# Mutating a minibinder against UPF0246 protein VS_0505

The target is UPF0246 protein VS_0505: MLVVVSPAKTLDYESPLATERFSQPEFVEHSAELIEVCRKLTPADVSALMKVSDKIAGLNVARFEQWSETFTQENARQAILAFKGDVYTGLDAETLSDDDFDYAQNHLRMLSGLYGLLKPLDLMQPYRLEMGTRLANERGTNLYQFWGNIITDKLNEALNAQGDNVLINLASNEYFKAVKPKSLDGQIITPVFKDCKNGQYKVISFYAKKARGMMARYIIENKIDSVEALTRFDTAGYYFVEEESNAKELVFKREEQN

The starting minibinder is: MSIEEELIELLEDLIEDLLTYPKKELDDIAKEALKHIDKLFKKYLGPNAKEATEDGKAEVKFEIEKVLKVAKENAPKKVYDERFSLLKFFF

Modelled complex:
């Protein structure tokens, strides 16, 4: 089965690398086209477009200027090690084995506004460009139009190469909207993670993000290859709730955490 | 890696949840965000302790309470505006 996750806004280019192994991103020419569009933006344009402070806008103007079509370990690092935040805290890539990285390279994909779709070990230069950004470009008025079928076609290649037809959606709605479900050669399954507070079960975004990361890790470490095996996920006190689940959504809950 | 970037992501997640749930559930959501802040500060107190202080933690908690108050008034634009006020502590 194939797993998709969101990127993170928080990037780490300073910590020691957990692996020296890397690959090259596959859509560099597409990314270069987007960079040329972004290089025309002033700091004020970036601030308004991305709803960020002037300081973050200035940082990202510099990132766009410094971006290069040549990816090396000097200017880039593996995407799975560069992204930080709650999903990547749950994934905990720094403790993956070489065998786990091999499995992840074939079974985990990371959605990106700038790169389209990344494998875990693909070298990535620092950026901020969220998939939902309304960036006018040569292909349309937003990034969903820019990427068109490109991301879905690449996902289909991975599904066909594995000889299965199951995509596990651990991405946010903003990022998964770049995938065209009618054109996907597979069944989409979405795990849902609910936490209990005062007797009420709800999705709390930062807990759900960490749980998505823990589910991705569970799939990688155990080489999960069936929907039934997904329902045995019990990390951090989560348990499967069959009566609230269906063919498209697998509901997991945990009791109130102290 | 700095605690400020993770606090920004936490705040964005908090605002999304505060805009999703009924007014009477917002205190529970805010309490969980405060617990998550304590975990983030604990994570970064080691080699990066100079960037995270008890005063900084108290100010982040204070700004979260302001955002919660605005969310309870059903004022979505003001909730987004308070997000930018909080960012000023770290930029």
């Amino acid at each position: 089965m194939l797993v998709v996750v969101s990127p993170a806004k928080t990037l780490d280019y300073e910590s020691p690398l957990a692996t020296e192994r890397f690959s090259q991103p596959e859509f560099v020419e597409h990314s270069a086209e987007l960079i040329e569009v972004c290089r025309k933006l002033t700091p004020a344009d970036v601030s308004a477009l991305m709803k960020v402070s002037d300081k973050i806008a200035g940082l990202n103007v510099a990132r766009f200027e410094q971006w290069s079509e040549t990816f090396t370990q000097e200017n880039a690092r593996q995407a799975i090690l560069a992204f930080k935040g709650d999903v990547y805290t749950g994934l905990d890539a720094e403790t993956l084995s070489d065998d786990d990285f091999d499995y992840a390279q074939n079974h985990l994909r990371m959605l990106s506004g700038l790169y389209g779709l990344l494998k875990p070990l693909d070298l990535m230069q620092p950026y901020r460009l969220e998939m939902g950004t309304r960036l006018a470009n040569e292909r349309g008025t937003n990034l969903y139009q820019f990427w068109g079928n490109i991301i879905t076609d690449k996902l289909n290649e991975a599904l066909n190469a594995q000889g299965d037809n199951v995509l596990i959606n651990l991405a946010s709605n903003e990022y998964f909207k770049a995938v065209k479900p009618k054109s996907l050669d597979g069944q989409i399954i979405t795990p849902v993670f609910k936490d209990c507070k005062n007797g009420q079960y709800k999705v709390i975004s930062f807990y759900a993000k960490k749980a998505r990361g823990m589910m991705a890790r569970y799939i990688i470490e155990n080489k999960i290859d069936s929907v039934e095996a997904l329902t045995r996920f019990d990390t951090a006190g989560y348990y499967f709730v069959e009566e609230e689940s269906n063919a498209k959504e697998l509901v997991f809950k945990r009791e109130e955490q102290n | 890696m700095s605690i400020e970037e993770e606090l920004i992501e936490l705040l964005e997640d908090l605002i999304e949840d505060l805009l999703t749930y009924p007014k009477k559930e917002l205190d529970d959501i805010a309490k969980e965000a405060l617990k998550h802040i304590d975990k983030l500060f604990k994570k970064y107190l080691g080699p990066n302790a100079k960037e995270a202080t008890e005063d900084g933690k108290a100010e982040v908690k204070f700004e979260i309470e302001k955002v919660l108050k605005v969310a309870k008034e059903n004022a979505p634009k003001k909730v987004y505006d308070e997000r930018f006020s909080l960012l000023k502590f770290f930029f």

Every structure and binding effect described here is a computational prediction, not a measurement.

## Glu6Asp

Glu6, in the binder's first helix, only grazes the target's Thr10 and Gly85. Does Glu6Asp weaken the interaction?

No, the predicted interaction tightens, and this design becomes the incumbent, the best so far. Asp6 hydrogen-bonds to target Thr10, probably because the shorter side chain holds its carboxylate at a more suitable distance.

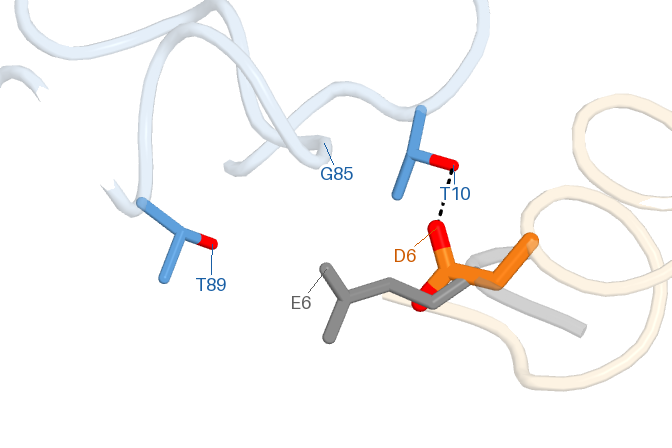
Glu6Asp with target Thr10, Gly85 and Thr89, showing the old side chain in gray, the new in orange and target residues in blue. Throughout, dashed lines are the polar contacts of just the one model drawn; the text counts only contacts that most of the models share.

## Ile29Gln

Ile29, in the binder's second helix, rests against target Lys202. Would Ile29Gln hurt how the binder sticks?

Yes, it is predicted to hurt badly, so Ile29 stays. The variant cannot be placed reliably on the target. Lysine has a long hydrocarbon stem, which a polar amide probably matches less well than isoleucine does.

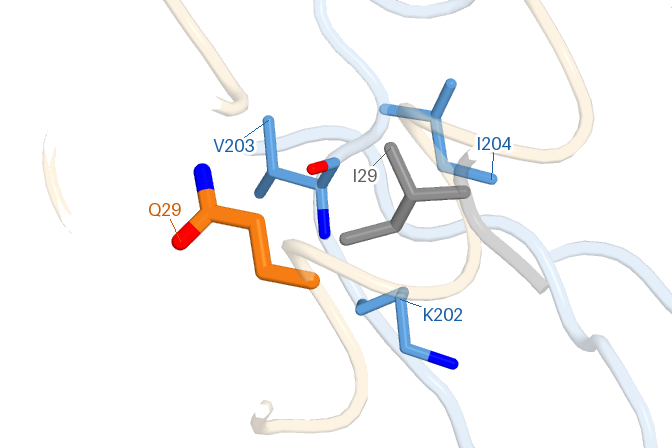
Ile29Gln, overlaid on the earlier pose, with target Lys202, Val203 and Ile204.

## Asp17Lys

Asp17, in the binder's first helix, lies against target Ser205 and hydrogen-bonds to its backbone and side chain. What is your call on Asp17Lys: keep, cut or indifferent?

Cut; predicted binding worsens sharply, and no convincing complex emerges. A carboxylate can accept hydrogen bonds from both a backbone amide and a hydroxyl. Lysine, a longer donor, presumably cannot take over that job.

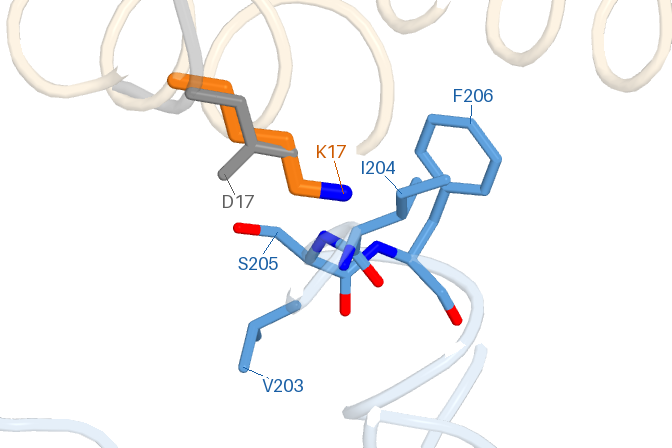
Asp17Lys, overlaid on the earlier pose, with target Val203, Ile204, Ser205 and Phe206.

## Tyr21Asn

From a binder loop, Tyr21 leans on target Lys202 and hydrogen-bonds to the backbone of target Val203. Is the binder improved by Tyr21Asn?

It appears not; computed binding is far worse, and tyrosine remains. The variant's position on the target is uncertain, but asparagine is probably too short to reach the strand that tyrosine touches.

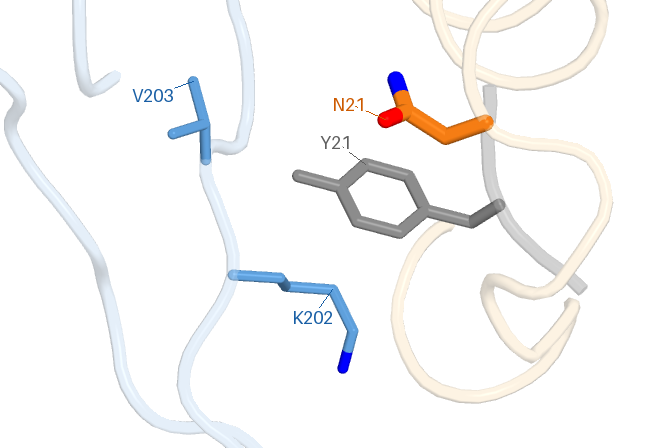
Tyr21Asn, overlaid on the earlier pose, with target Lys202 and Val203.

## Asp13His

Asp13, in the binder's first helix, touches target Ser205 and forms a salt bridge with target Lys209, but lies near the target's like-charged Asp86. Does Asp13His weaken the interaction?

Yes, the modelled interaction weakens greatly, and the incumbent stands. There is no dependable arrangement to inspect. The bulky ring may fit poorly here, outweighing any relief from charge repulsion.

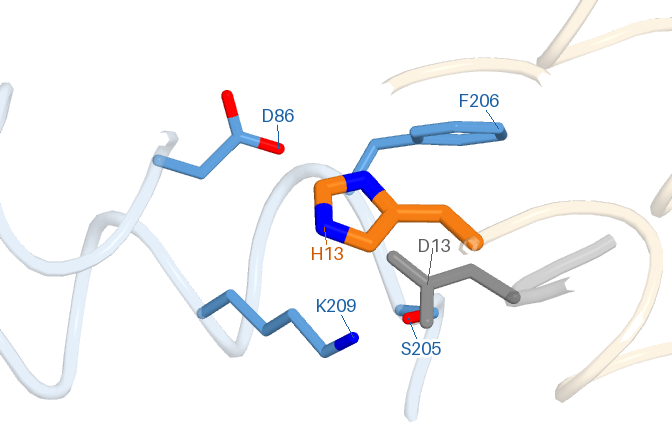
Asp13His with target Asp86, Ser205, Phe206 and Lys209.

## Glu63Met

Glu63, in the binder's third helix, has no lasting contact with the target. Would Glu63Met hurt binding?

No, the prediction shows no real effect, and the incumbent is retained. Methionine finds no partner on the target either, which likely explains the indifference.

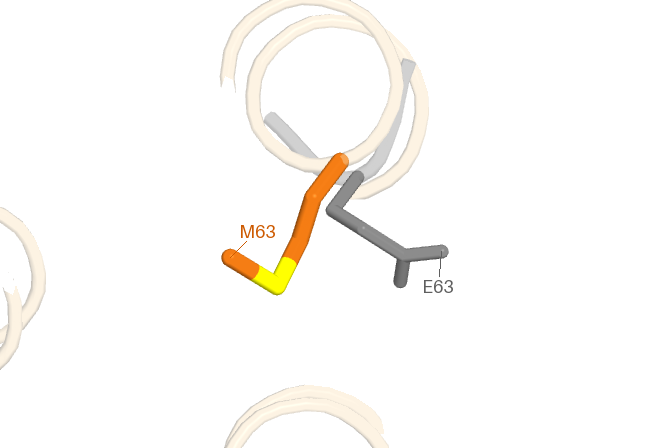
Glu63Met, with no target residue near enough to draw.

## Glu25Leu

Glu25, in the binder's second helix, sits against target Lys202 and forms a salt bridge with it. Should we keep Glu25Leu, cut it or shrug?

Cut it; expected binding falls steeply, and the binder has no well-defined placement. Leucine could touch the lysine's stem but cannot pair with its charge, suggesting that the salt bridge matters.

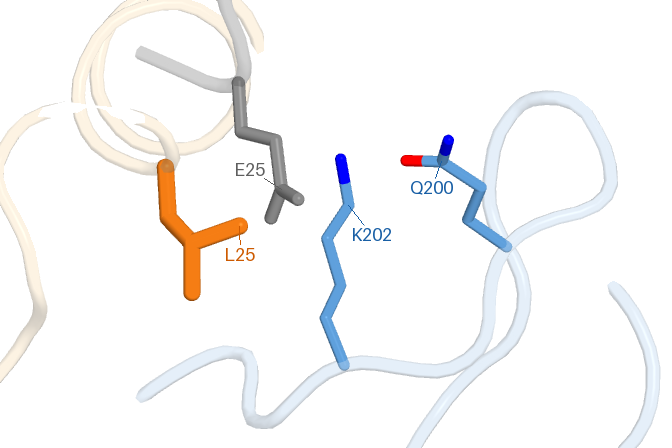
Glu25Leu with target Gln200 and Lys202.

## Ala33Tyr

Ala33, in the binder's second helix, touches target Phe206. Does Ala33Tyr make a better binder?

It appears so; predicted binding improves, giving a new incumbent. Tyr33 still meets Phe206, and binder Leu10 now joins it, although binder His36 loses its hydrogen bond to target Asp86. Fuller packing around the target's aromatic ring plausibly outweighs that loss.

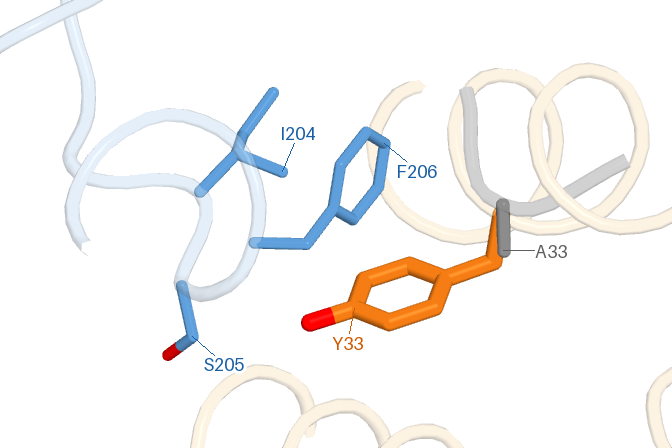
Ala33Tyr with target Ile204, Ser205 and Phe206.

## Glu32Arg

Next door, binder Glu32 touches the target's Lys197, Ile204, Phe206 and Tyr207, with a salt bridge to Lys197 and a hydrogen bond to Tyr207. Does Glu32Arg loosen the interaction?

Yes, the computed interaction is much weaker, so Glu32 stays. No trustworthy docked structure results. The likely trouble is that arginine turns attraction to Lys197 into repulsion while adding bulk.

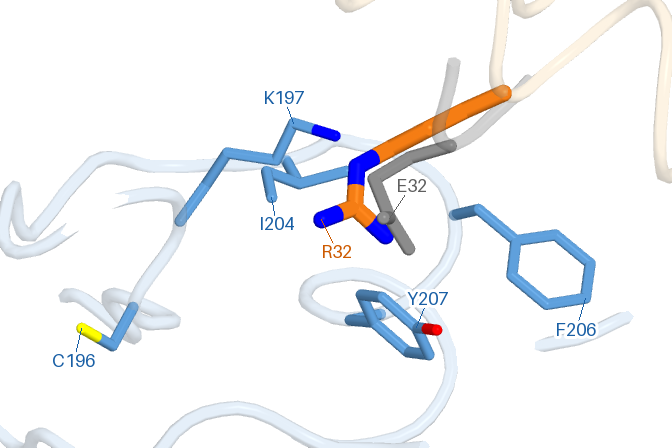
Glu32Arg with target Cys196, Lys197, Ile204, Phe206 and Tyr207.

## Asp13Ser, Thr20Lys and Pro47Lys

Binder Asp13 still pairs with target Lys209 near target Asp86. Thr20 and Pro47, in the binder's first and second helices respectively, make no persistent target contact. Would Asp13Ser, Thr20Lys and Pro47Lys together hurt binding?

No, they are predicted to help a great deal, and all three enter the incumbent. Ser13 nestles against target Ser205 and Phe206 and hydrogen-bonds to Lys209. Lys20 hydrogen-bonds to the backbone of target Val203, while Lys47 has no regular partner.

The binder also shifts. Its Glu9 now touches target Gly85 and hydrogen-bonds to the backbone of Asp86, despite their like charges. Binder Glu5 loses a salt bridge to target Arg128, binder Asp6 its hydrogen bond to target Thr10, and binder Ile8 its contact with target Lys9.

Serine may remove position 13's repulsion without histidine's bulk, but this round cannot tell us which mutation deserves the credit.

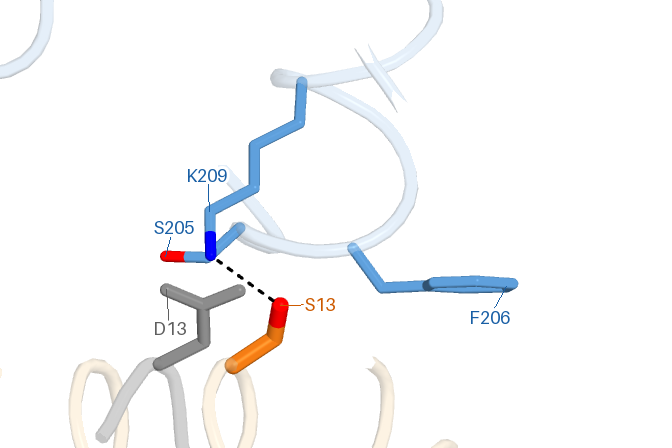
Asp13Ser with target Ser205, Phe206 and Lys209.

## Lys50Pro

Lys50, in the binder's second helix, has no consistent target partner. What do you say to Lys50Pro: keep, cut or indifferent?

Cut; modelled binding worsens. Pro50 has no partner either, but binder Glu9, Lys20 and Asp55 each lose a contact, with target Asp86, Val203 and Lys55 respectively. Proline lacks a backbone amide hydrogen and may distort the helix enough to disturb the interface.

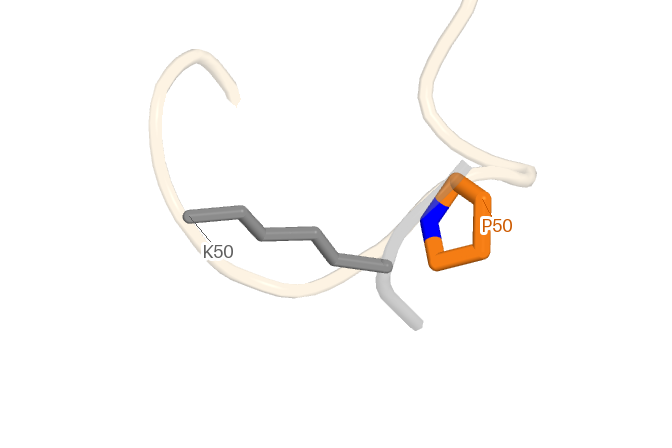
Lys50Pro, with no target residue close enough to show.

## Glu5Asp

Glu5, in the binder's first helix, lies against target Thr10. Is the binder improved by Glu5Asp?

It appears not; predicted binding is about the same, and Glu5 remains. Aspartate keeps the Thr10 contact, so either length seems to serve.

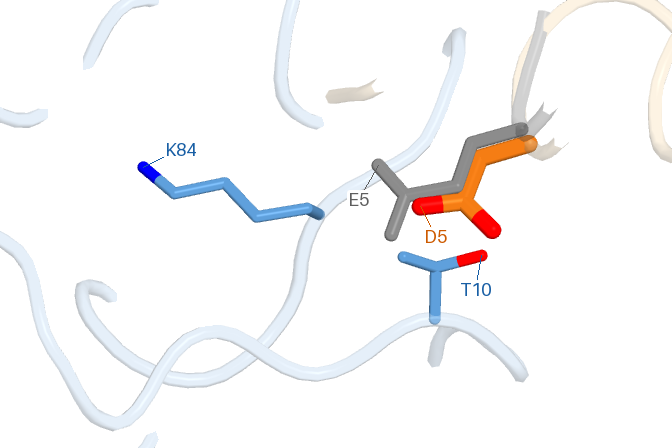
Glu5Asp with target Thr10 and Lys84.

## Asn74Lys

Asn74, in the binder's third helix, makes no sustained target contact. Does Asn74Lys weaken the interaction?

Yes, the prediction is far weaker, and the mutation is dropped. Lys74 does not engage the target either. Binder Asp17 gains contact with target Ile204, but binder Lys20 loses its hydrogen bond to target Val203, and binder Asp55 its packing and salt bridge with target Lys55. Those losses may matter, though the contacts do not explain how position 74 causes them.

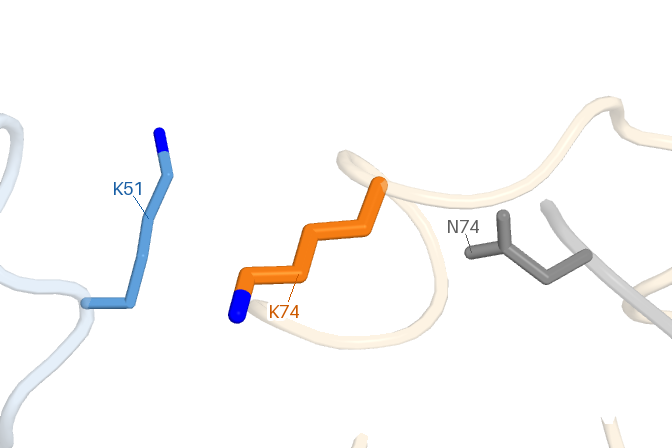
Asn74Lys with target Lys51, the old binder overlaid on the new pose.

## Glu59Met

Glu59, in the binder's third helix, hydrogen-bonds to target Ser53 and touches target Ile56. Would Glu59Met hurt the binder's grip?

Yes, it is expected to hurt severely, so the incumbent holds. Met59 keeps neither contact, and the binder shifts. Its Asp17 and Phe84 gain contacts with target Ile204 and Lys51, while its Glu9 and Asp55 lose packing against target Asp86 and Lys55. The salt bridge from binder Glu12 to target Lys9 also goes. The bond to Ser53 probably helps anchor this helix.

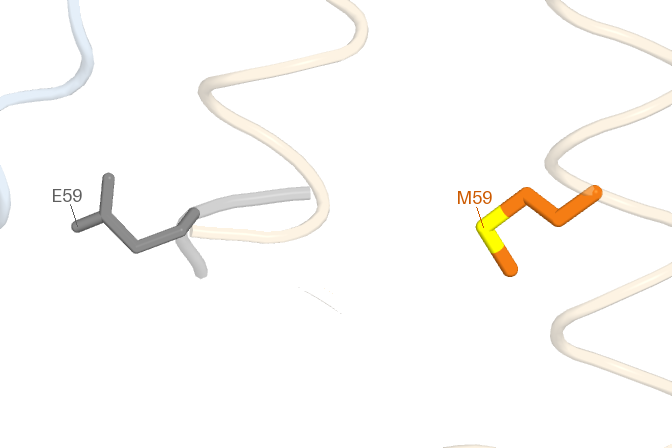
Glu59Met, the old binder overlaid on the new pose, with no target residue near enough to draw.

## Ile3Val

Ile3, in the binder's first helix, has no stable target contact. Is Ile3Val one to keep, one to cut or a matter of indifference?

Indifference; computed binding is flat, and Ile3 stays. Valine also sits out of contact, and trimming one carbon apparently disturbs little.

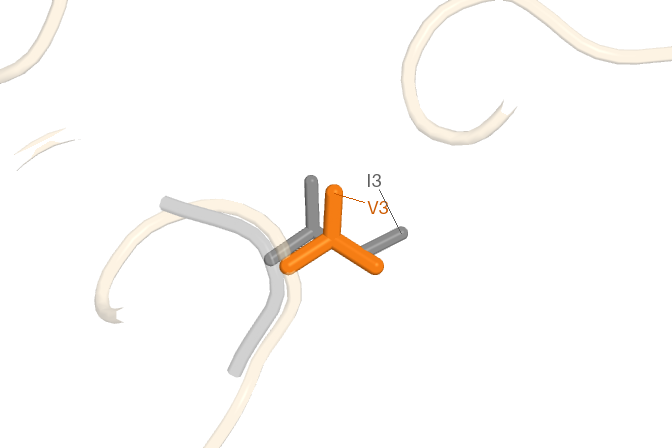
Ile3Val, with no target residue within drawing range.

## The resulting design

The best design carries Glu6Asp, Asp13Ser, Thr20Lys, Ala33Tyr and Pro47Lys, and is predicted to bind far better than the start, with a confidently modelled interface.

Its sequence is: MSIEEDLIELLESLIEDLLKYPKKELDDIAKEYLKHIDKLFKKYLGKNAKEATEDGKAEVKFEIEKVLKVAKENAPKKVYDERFSLLKFFF

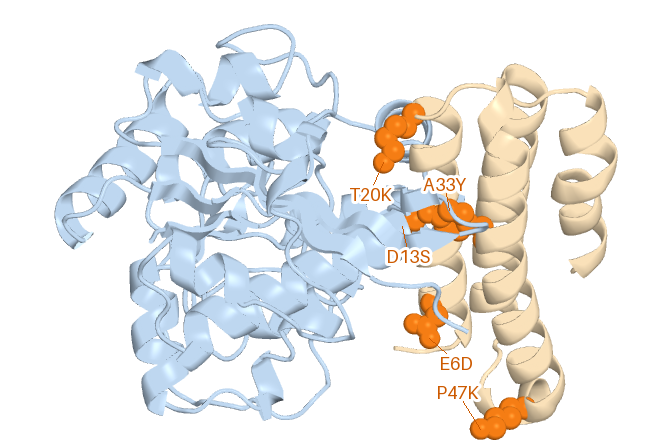
The whole final complex, with the target pale blue, the binder pale orange and side chains that differ from the start as orange spheres.

## What does this target want from a binder?

The predictions favor a close match to the target's stretch from Lys197 to Lys209. That means acids at binder positions 25 and 32 for target Lys202 and Lys197, aspartate at 17 for target Ser205, and tyrosine at 21 to reach the backbone of target Val203. Hydrophobic isoleucine is preferred at 29, although it has no steady target contact in the final model, and tyrosine at 33 suits target Phe206. Farther away, glutamate at 59 supplies a hydrogen bond to target Ser53.

A small polar serine at binder position 13 and a long donor, lysine, at 20 are favored as a package with Lys47. Aspartate is favored at 6 in the earlier pose, but its hydrogen bond does not survive the shift.

The predictions argue against reversing the binder's charges at 17 or 32, making 25 or 59 hydrophobic, shortening 21, making 29 polar or putting histidine at 13. Positions outside the interface also need care: the mutations at 3 and 63 look neutral, but proline at 50 and especially lysine at 74 weaken predicted binding.